# Reading a minibinder interface, swap by swap

The target is an Imm-5-like domain-containing protein from bacteria.

Target sequence: MPKPRKMLGSVDSPYIISLMNLIETQSKTTIAKWCIDYAEEHILSIYKKAYPNDNRLRDAINASNDWLDGKVKLPMVKKLILEARAAAREAEENPAAQAAARAVAQAATTIHTTTQSLSLAFYGCAAIAYDRVGIDEKAEVYEQIASEECTKMEAALRAIAVENEKNPAKINWYC

Starting minibinder: SEELEDIARLIEQRIRELSGGNYRRFKFDLTRLEIQALSGDITREEVRRVISQYADNPYARELLRRI

Every structure and every verdict on binding here is computed rather than measured.

## 1. F28H/T31W

Would you expect F28H/T31W to loosen this binder's hold on the target?

Prediction: Yes, it loosens greatly.

Both swaps sit in the binder's second helix. Phe28 lies against target Ser10, Val11, Ile16, Met20 and Phe122, a mostly hydrophobic patch. The more polar His28 keeps only Val11 and meets target Tyr174 and Cys175 instead. Bulky Trp31 reaches more of the target but loses Thr31's hydrogen bond to the backbone of target Trp173, and the binder shifts. Either swap could be responsible.

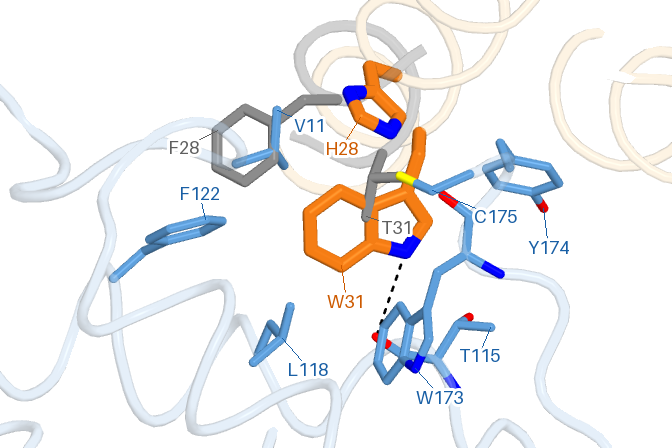
F28H/T31W near target Val11, Phe122 and Trp173, with old side chains gray, new ones orange and target residues blue. Only one of the repeated predictions is pictured each time, with dashes for its possible hydrogen bonds; the text goes by what most predictions agree on, which may be fewer bonds.

## 2. K27I

True or false: the K27I candidate would outperform the parent sequence in binding the target.

Prediction: False, it would underperform.

In helix 2, Lys27 rests against target Tyr174 and Cys175, whereas the shorter, branched isoleucine reaches only Tyr174. Next door, binder Phe28 loses target Ser10, Ile16 and Phe122, so part of the cost may come from unsettling a neighbour.

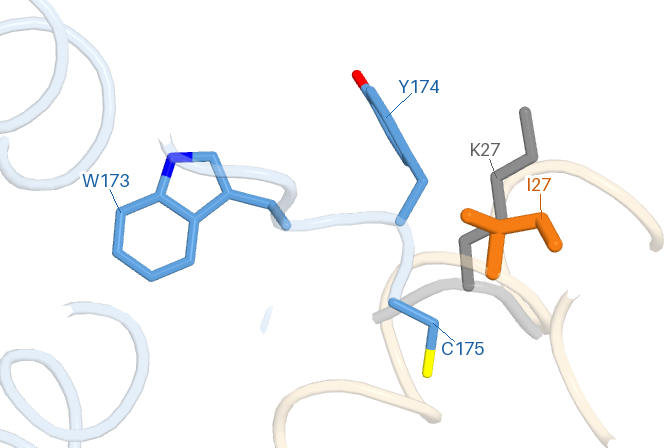
K27I beside target Trp173, Tyr174 and Cys175.

## 3. F26L/T31I

How would you summarise the binding consequence of F26L/T31I?

Prediction: Enhanced binding.

Position 26, in helix 2, makes no lasting target contact with either side chain. Ile31 gives up threonine's hydrogen bond to target Trp173 but lies against both Trp173 and Tyr174, while binder Glu3 gains a salt bridge to target Lys6. A modest hydrophobic group plausibly suits these aromatic neighbours, though neither swap is tested alone. This candidate becomes the parent sequence.

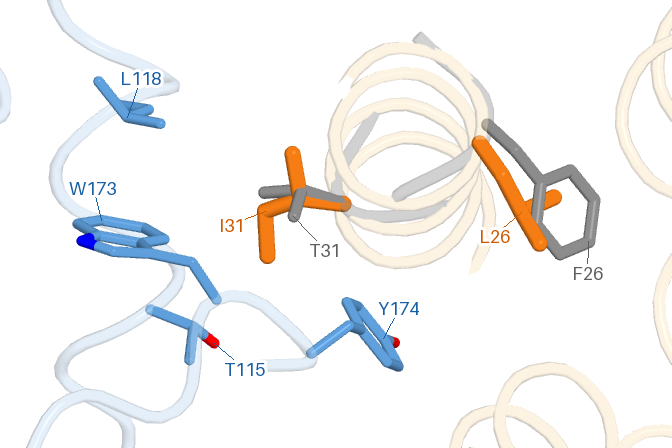
F26L/T31I with target Thr115, Leu118, Trp173 and Tyr174.

## 4. I35Y/L63M

Can I order I35Y/L63M without worrying about losing binding?

Prediction: No, binding likely drops sharply.

Ile35, in helix 2, nestles among target Met7, Leu118, Ser119, Phe122 and Tyr123. Tyrosine meets target Gln106 and Gln116 instead, and the binder moves, suggesting that the ring is too large for the pocket. Position 63, in helix 4, stays off the target, making it the less likely cause.

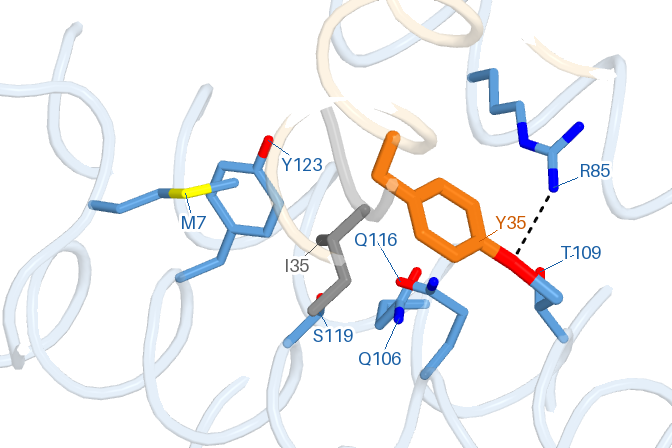
I35Y among target Met7, Gln106, Gln116 and Tyr123.

## 5. Y59I/L63K

Would you expect Y59I/L63K to weaken the binder's grip?

Prediction: Yes, by a wide margin.

Both swaps are in helix 4. Tyr59 leans on target Tyr174, a contact isoleucine does not keep, and position 63 has no stable partner before or after. Binder Arg24 and Glu34 also lose hydrogen bonds to target Val11 and Gln116, respectively. The aromatic pair may help seat the binder, but the new charge could also disturb its fold.

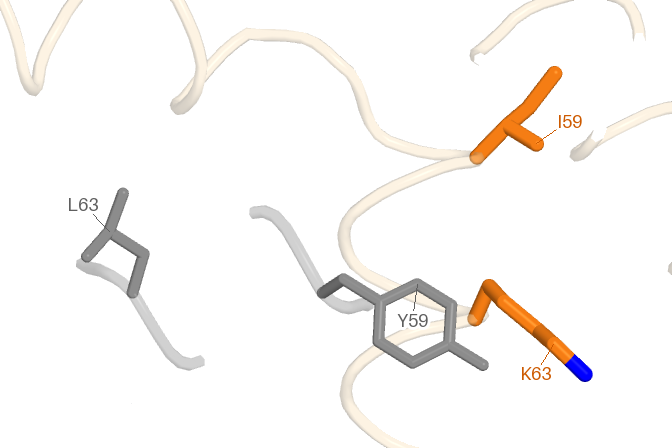
Y59I/L63K with the old binder laid onto the new pose and no target residue close enough to draw.

## 6. S39A

True or false: S39A would bind the target better than the parent sequence does.

Prediction: False, the two would roughly tie.

At the end of helix 2, Ser39 touches target Gln106 and Tyr123 and hydrogen-bonds to the latter. Alanine keeps both contacts without the bond, so the hydroxyl appears dispensable. The swap is not carried into the next candidate.

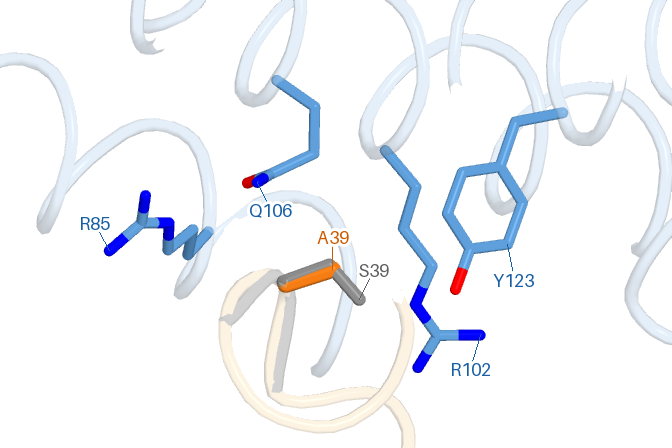
S39A beside target Gln106 and Tyr123.

## 7. L30V/E34R

What, in short, does L30V/E34R do to binding?

Prediction: Greatly reduced binding.

In helix 2 of the parent sequence, Leu30 has no consistent target contact, while Glu34 hydrogen-bonds to target Thr115 and Gln116. The candidate cannot be placed reliably on the target, so its contacts are unknown. Replacing a hydrogen-bond acceptor with a longer, positive donor is a plausible cause, although Val30 may contribute.

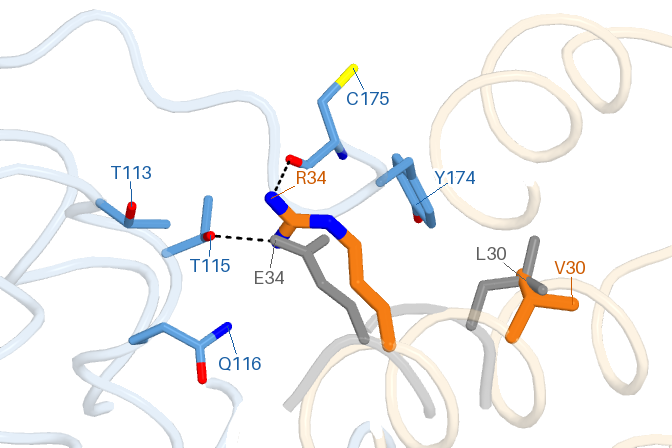
L30V/E34R with target Thr115, Gln116 and Tyr174.

## 8. N22D/G40E

Can I order N22D/G40E without putting binding at risk?

Prediction: Yes, binding should improve.

Both positions lie in loops, and residue 22 holds no target contact in either form. Gly40 only grazes target Arg102, whereas Glu40 forms a salt bridge with target Arg89. An acid should suit this arginine-rich surface, though the paired swaps share the credit. Elsewhere, binder Lys27 gains a hydrogen bond to the backbone of target Trp173, while binder Glu3 and Arg24 lose salt bridges. Both swaps join the parent sequence.

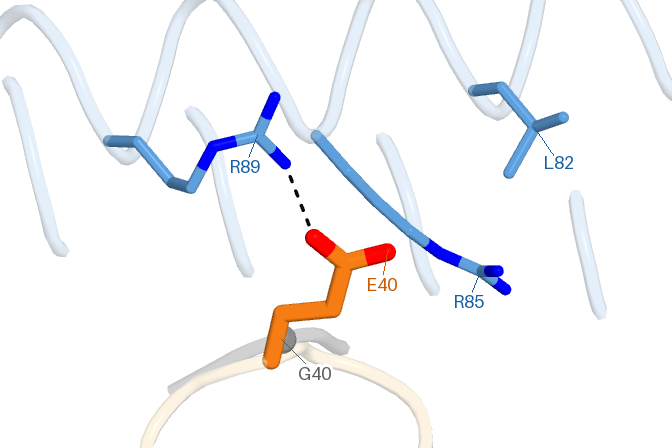
G40E near target Leu82, Arg85 and Arg89.

## 9. L38N

Would you expect L38N to loosen the hold on the target?

Prediction: No, the hold is about unchanged.

Leu38, in helix 2, touches target Gln116 and bonds through its backbone to target Arg85. Asparagine still touches Gln116 and hydrogen-bonds to target Arg85 and Gln106. However, binder Ile35 loses target Met7 and Tyr123, so polar gains may be offset by poorer packing. Leu38 stays.

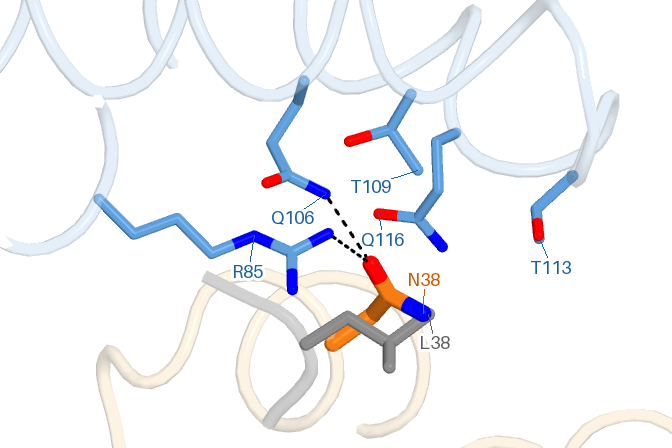
L38N among target Arg85, Gln106 and Gln116.

## 10. S19V

True or false: the S19V candidate would outbind the parent sequence.

Prediction: False, they would be about level.

Loop residue Ser19 rests on target Tyr174, which valine only brushes. This contact seems to contribute little, and serine is retained.

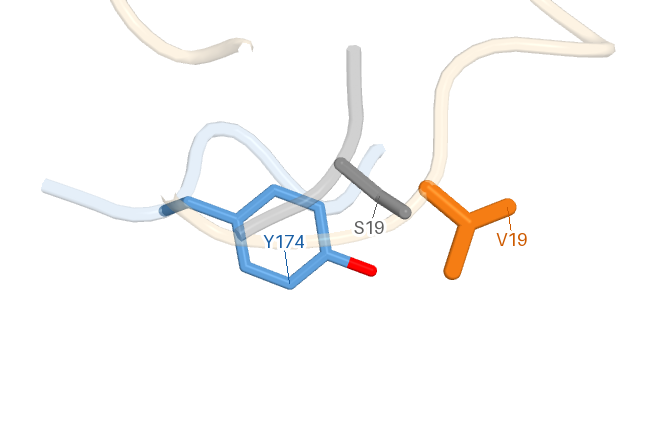
S19V beside target Tyr174.

## 11. E40Q

How would you sum up the effect of E40Q?

Prediction: Essentially unaltered binding.

Glutamine replaces the loop's salt bridge to target Arg89 with a hydrogen bond, and binder Glu12 picks up target Thr115. A neutral polar partner for the arginine apparently serves about as well as a charged one. The parent sequence keeps Glu40.

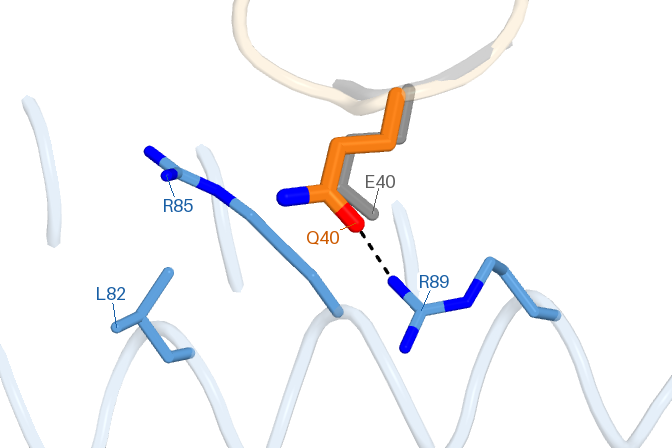
E40Q near target Arg85 and Arg89.

## 12. E5F/E40R

Can I order E5F/E40R and count on keeping binding?

Prediction: No, binding likely drops.

Position 5, in helix 1, has no regular target partner either way. Arg40 puts a positive charge beside target Arg89, where the salt bridge was, and binder Leu38 loses target Arg85 and Gln116. Since neutral glutamine is tolerated, repulsion is a likelier explanation than the missing acid, though Phe5 cannot be excluded.

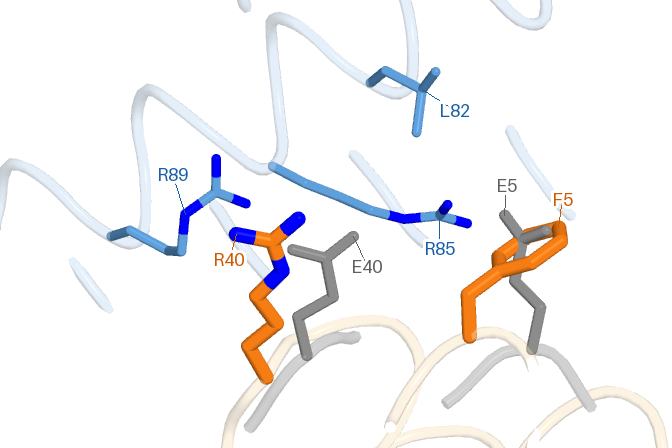
E5F/E40R with target Leu82, Arg85 and Arg89.

## 13. S19P/S39T

Would you expect S19P/S39T to slacken the binder's hold?

Prediction: Yes, severely.

Pro19 loses serine's contact with target Tyr174. Thr39 keeps target Gln106 and Tyr123 and adds a hydrogen bond to Tyr123, yet binder Lys27 and Glu34 lose their bonds to target Trp173 and Thr115. Proline may constrain the loop, or threonine's branch may crowd its site; this candidate cannot separate the two.

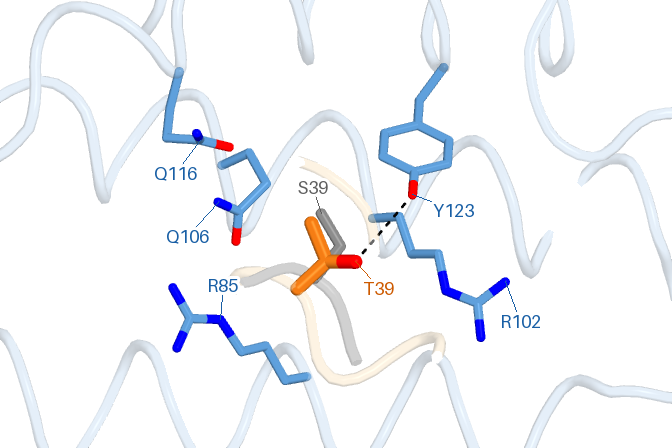
S39T among target Gln106, Gln116 and Tyr123.

## 14. S39A

True or false: S39A, made in the current parent sequence, would outperform it in binding.

Prediction: True, it would outperform it.

Alanine again preserves the contacts with target Gln106 and Tyr123. Nearby, binder Ile35 gains target Gln116, and binder Glu40 settles against target Arg85. The same swap ties in candidate 6, but here serine has no hydrogen bond to surrender and Glu40 is present, which may explain the difference. Ala39 is carried forward.

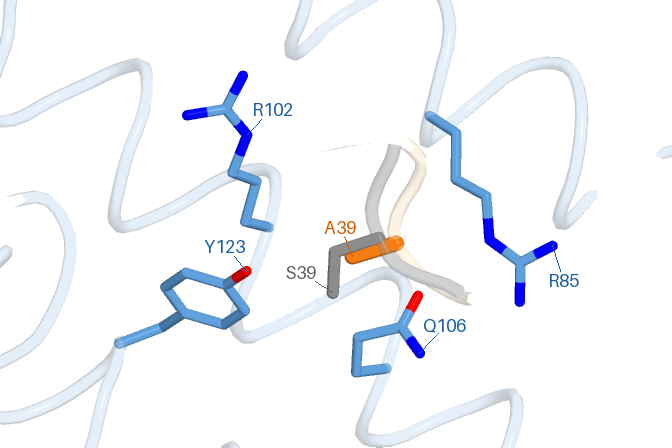
S39A with target Arg85, Gln106 and Tyr123.

## 15. K27F/E34D

What is the binding consequence of K27F/E34D?

Prediction: Much reduced binding.

Phe27 trades lysine's hydrogen bond to target Trp173 for contact with Tyr174. Asp34, one carbon shorter than glutamate, loses the bond to target Thr115 and only skims that residue and Gln116. The binder shifts, and its Phe28 leaves target Ser10 and Ile16. Either lost bond could matter.

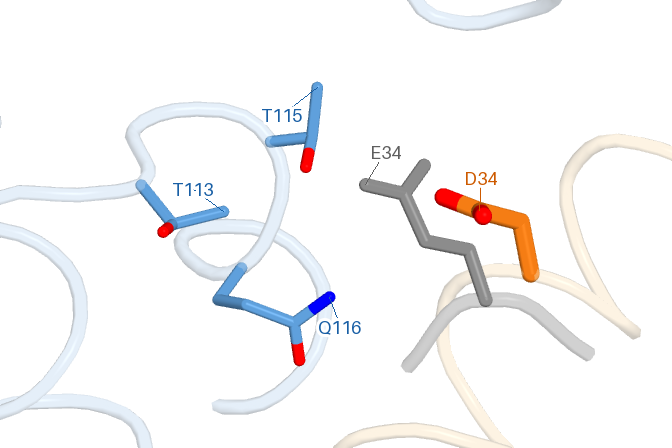
E34D near target Thr113, Thr115 and Gln116.

## 16. K27L

Can I order K27L without fear of weaker binding?

Prediction: No, binding likely falls steeply.

Leucine scarcely reaches target Trp173, and the hydrogen bond to its backbone disappears. Binder Arg24 loses its packing against target Val11, and binder Phe28 again loses target Ser10 and Ile16. That slippage of Phe28 accompanies all three hydrophobic replacements of Lys27, suggesting that lysine helps seat this stretch of helix.

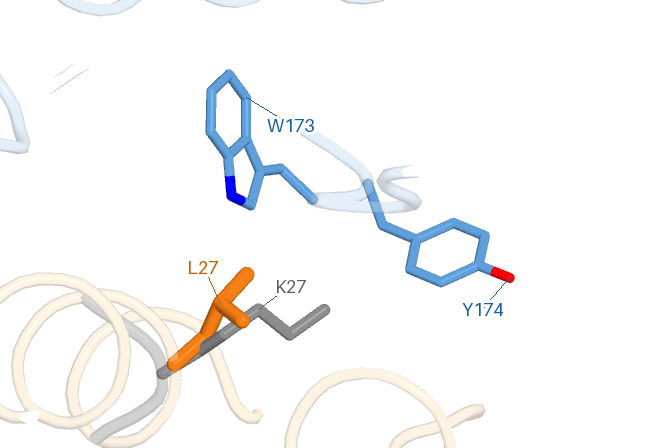
K27L beside target Trp173 and Tyr174.

## What does this target want from a binder?

The best design overall is candidate 14, which carries F26L/T31I, N22D/G40E and S39A. It is predicted to bind far better than the start, with a confidently modelled interface.

Final sequence: SEELEDIARLIEQRIRELSGGDYRRLKFDLIRLEIQALAEDITREEVRRVISQYADNPYARELLRRI

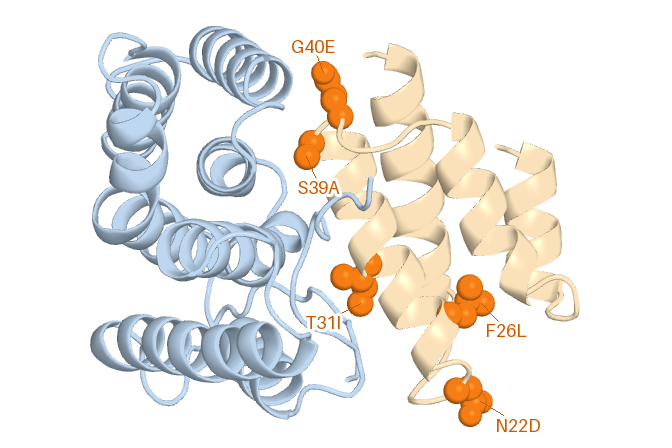
The final complex, with the target pale blue, the binder pale orange and side chains that differ from the start as orange spheres.

The predictions favor an interface carried by binder helix 2 and the following loop. At its hydrophobic centre, Phe28 covers target Val11, Ile16, Met20 and Phe122, while Ile35 fits among target Met7, Leu118, Phe122 and Tyr123. Mid-sized Ile31 lies on target Trp173, and small Ala39 suits the end of the helix in the final design.

Around that centre, they favor polar side chains with enough reach: Lys27 for the backbone of target Trp173, Glu34 for target Thr115, and glutamate or glutamine at position 40 for target Arg89. Binder Asp41, never swapped, pairs with target Lys6 and Arg102.

The predictions argue most directly against hydrophobic replacements for binder Lys27. On the less certain evidence of paired swaps, they also discourage histidine at binder position 28, large rings at 31 or 35, a shorter or positive residue at 34, a positive charge at 40, and the combinations Y59I/L63K and S19P/S39T.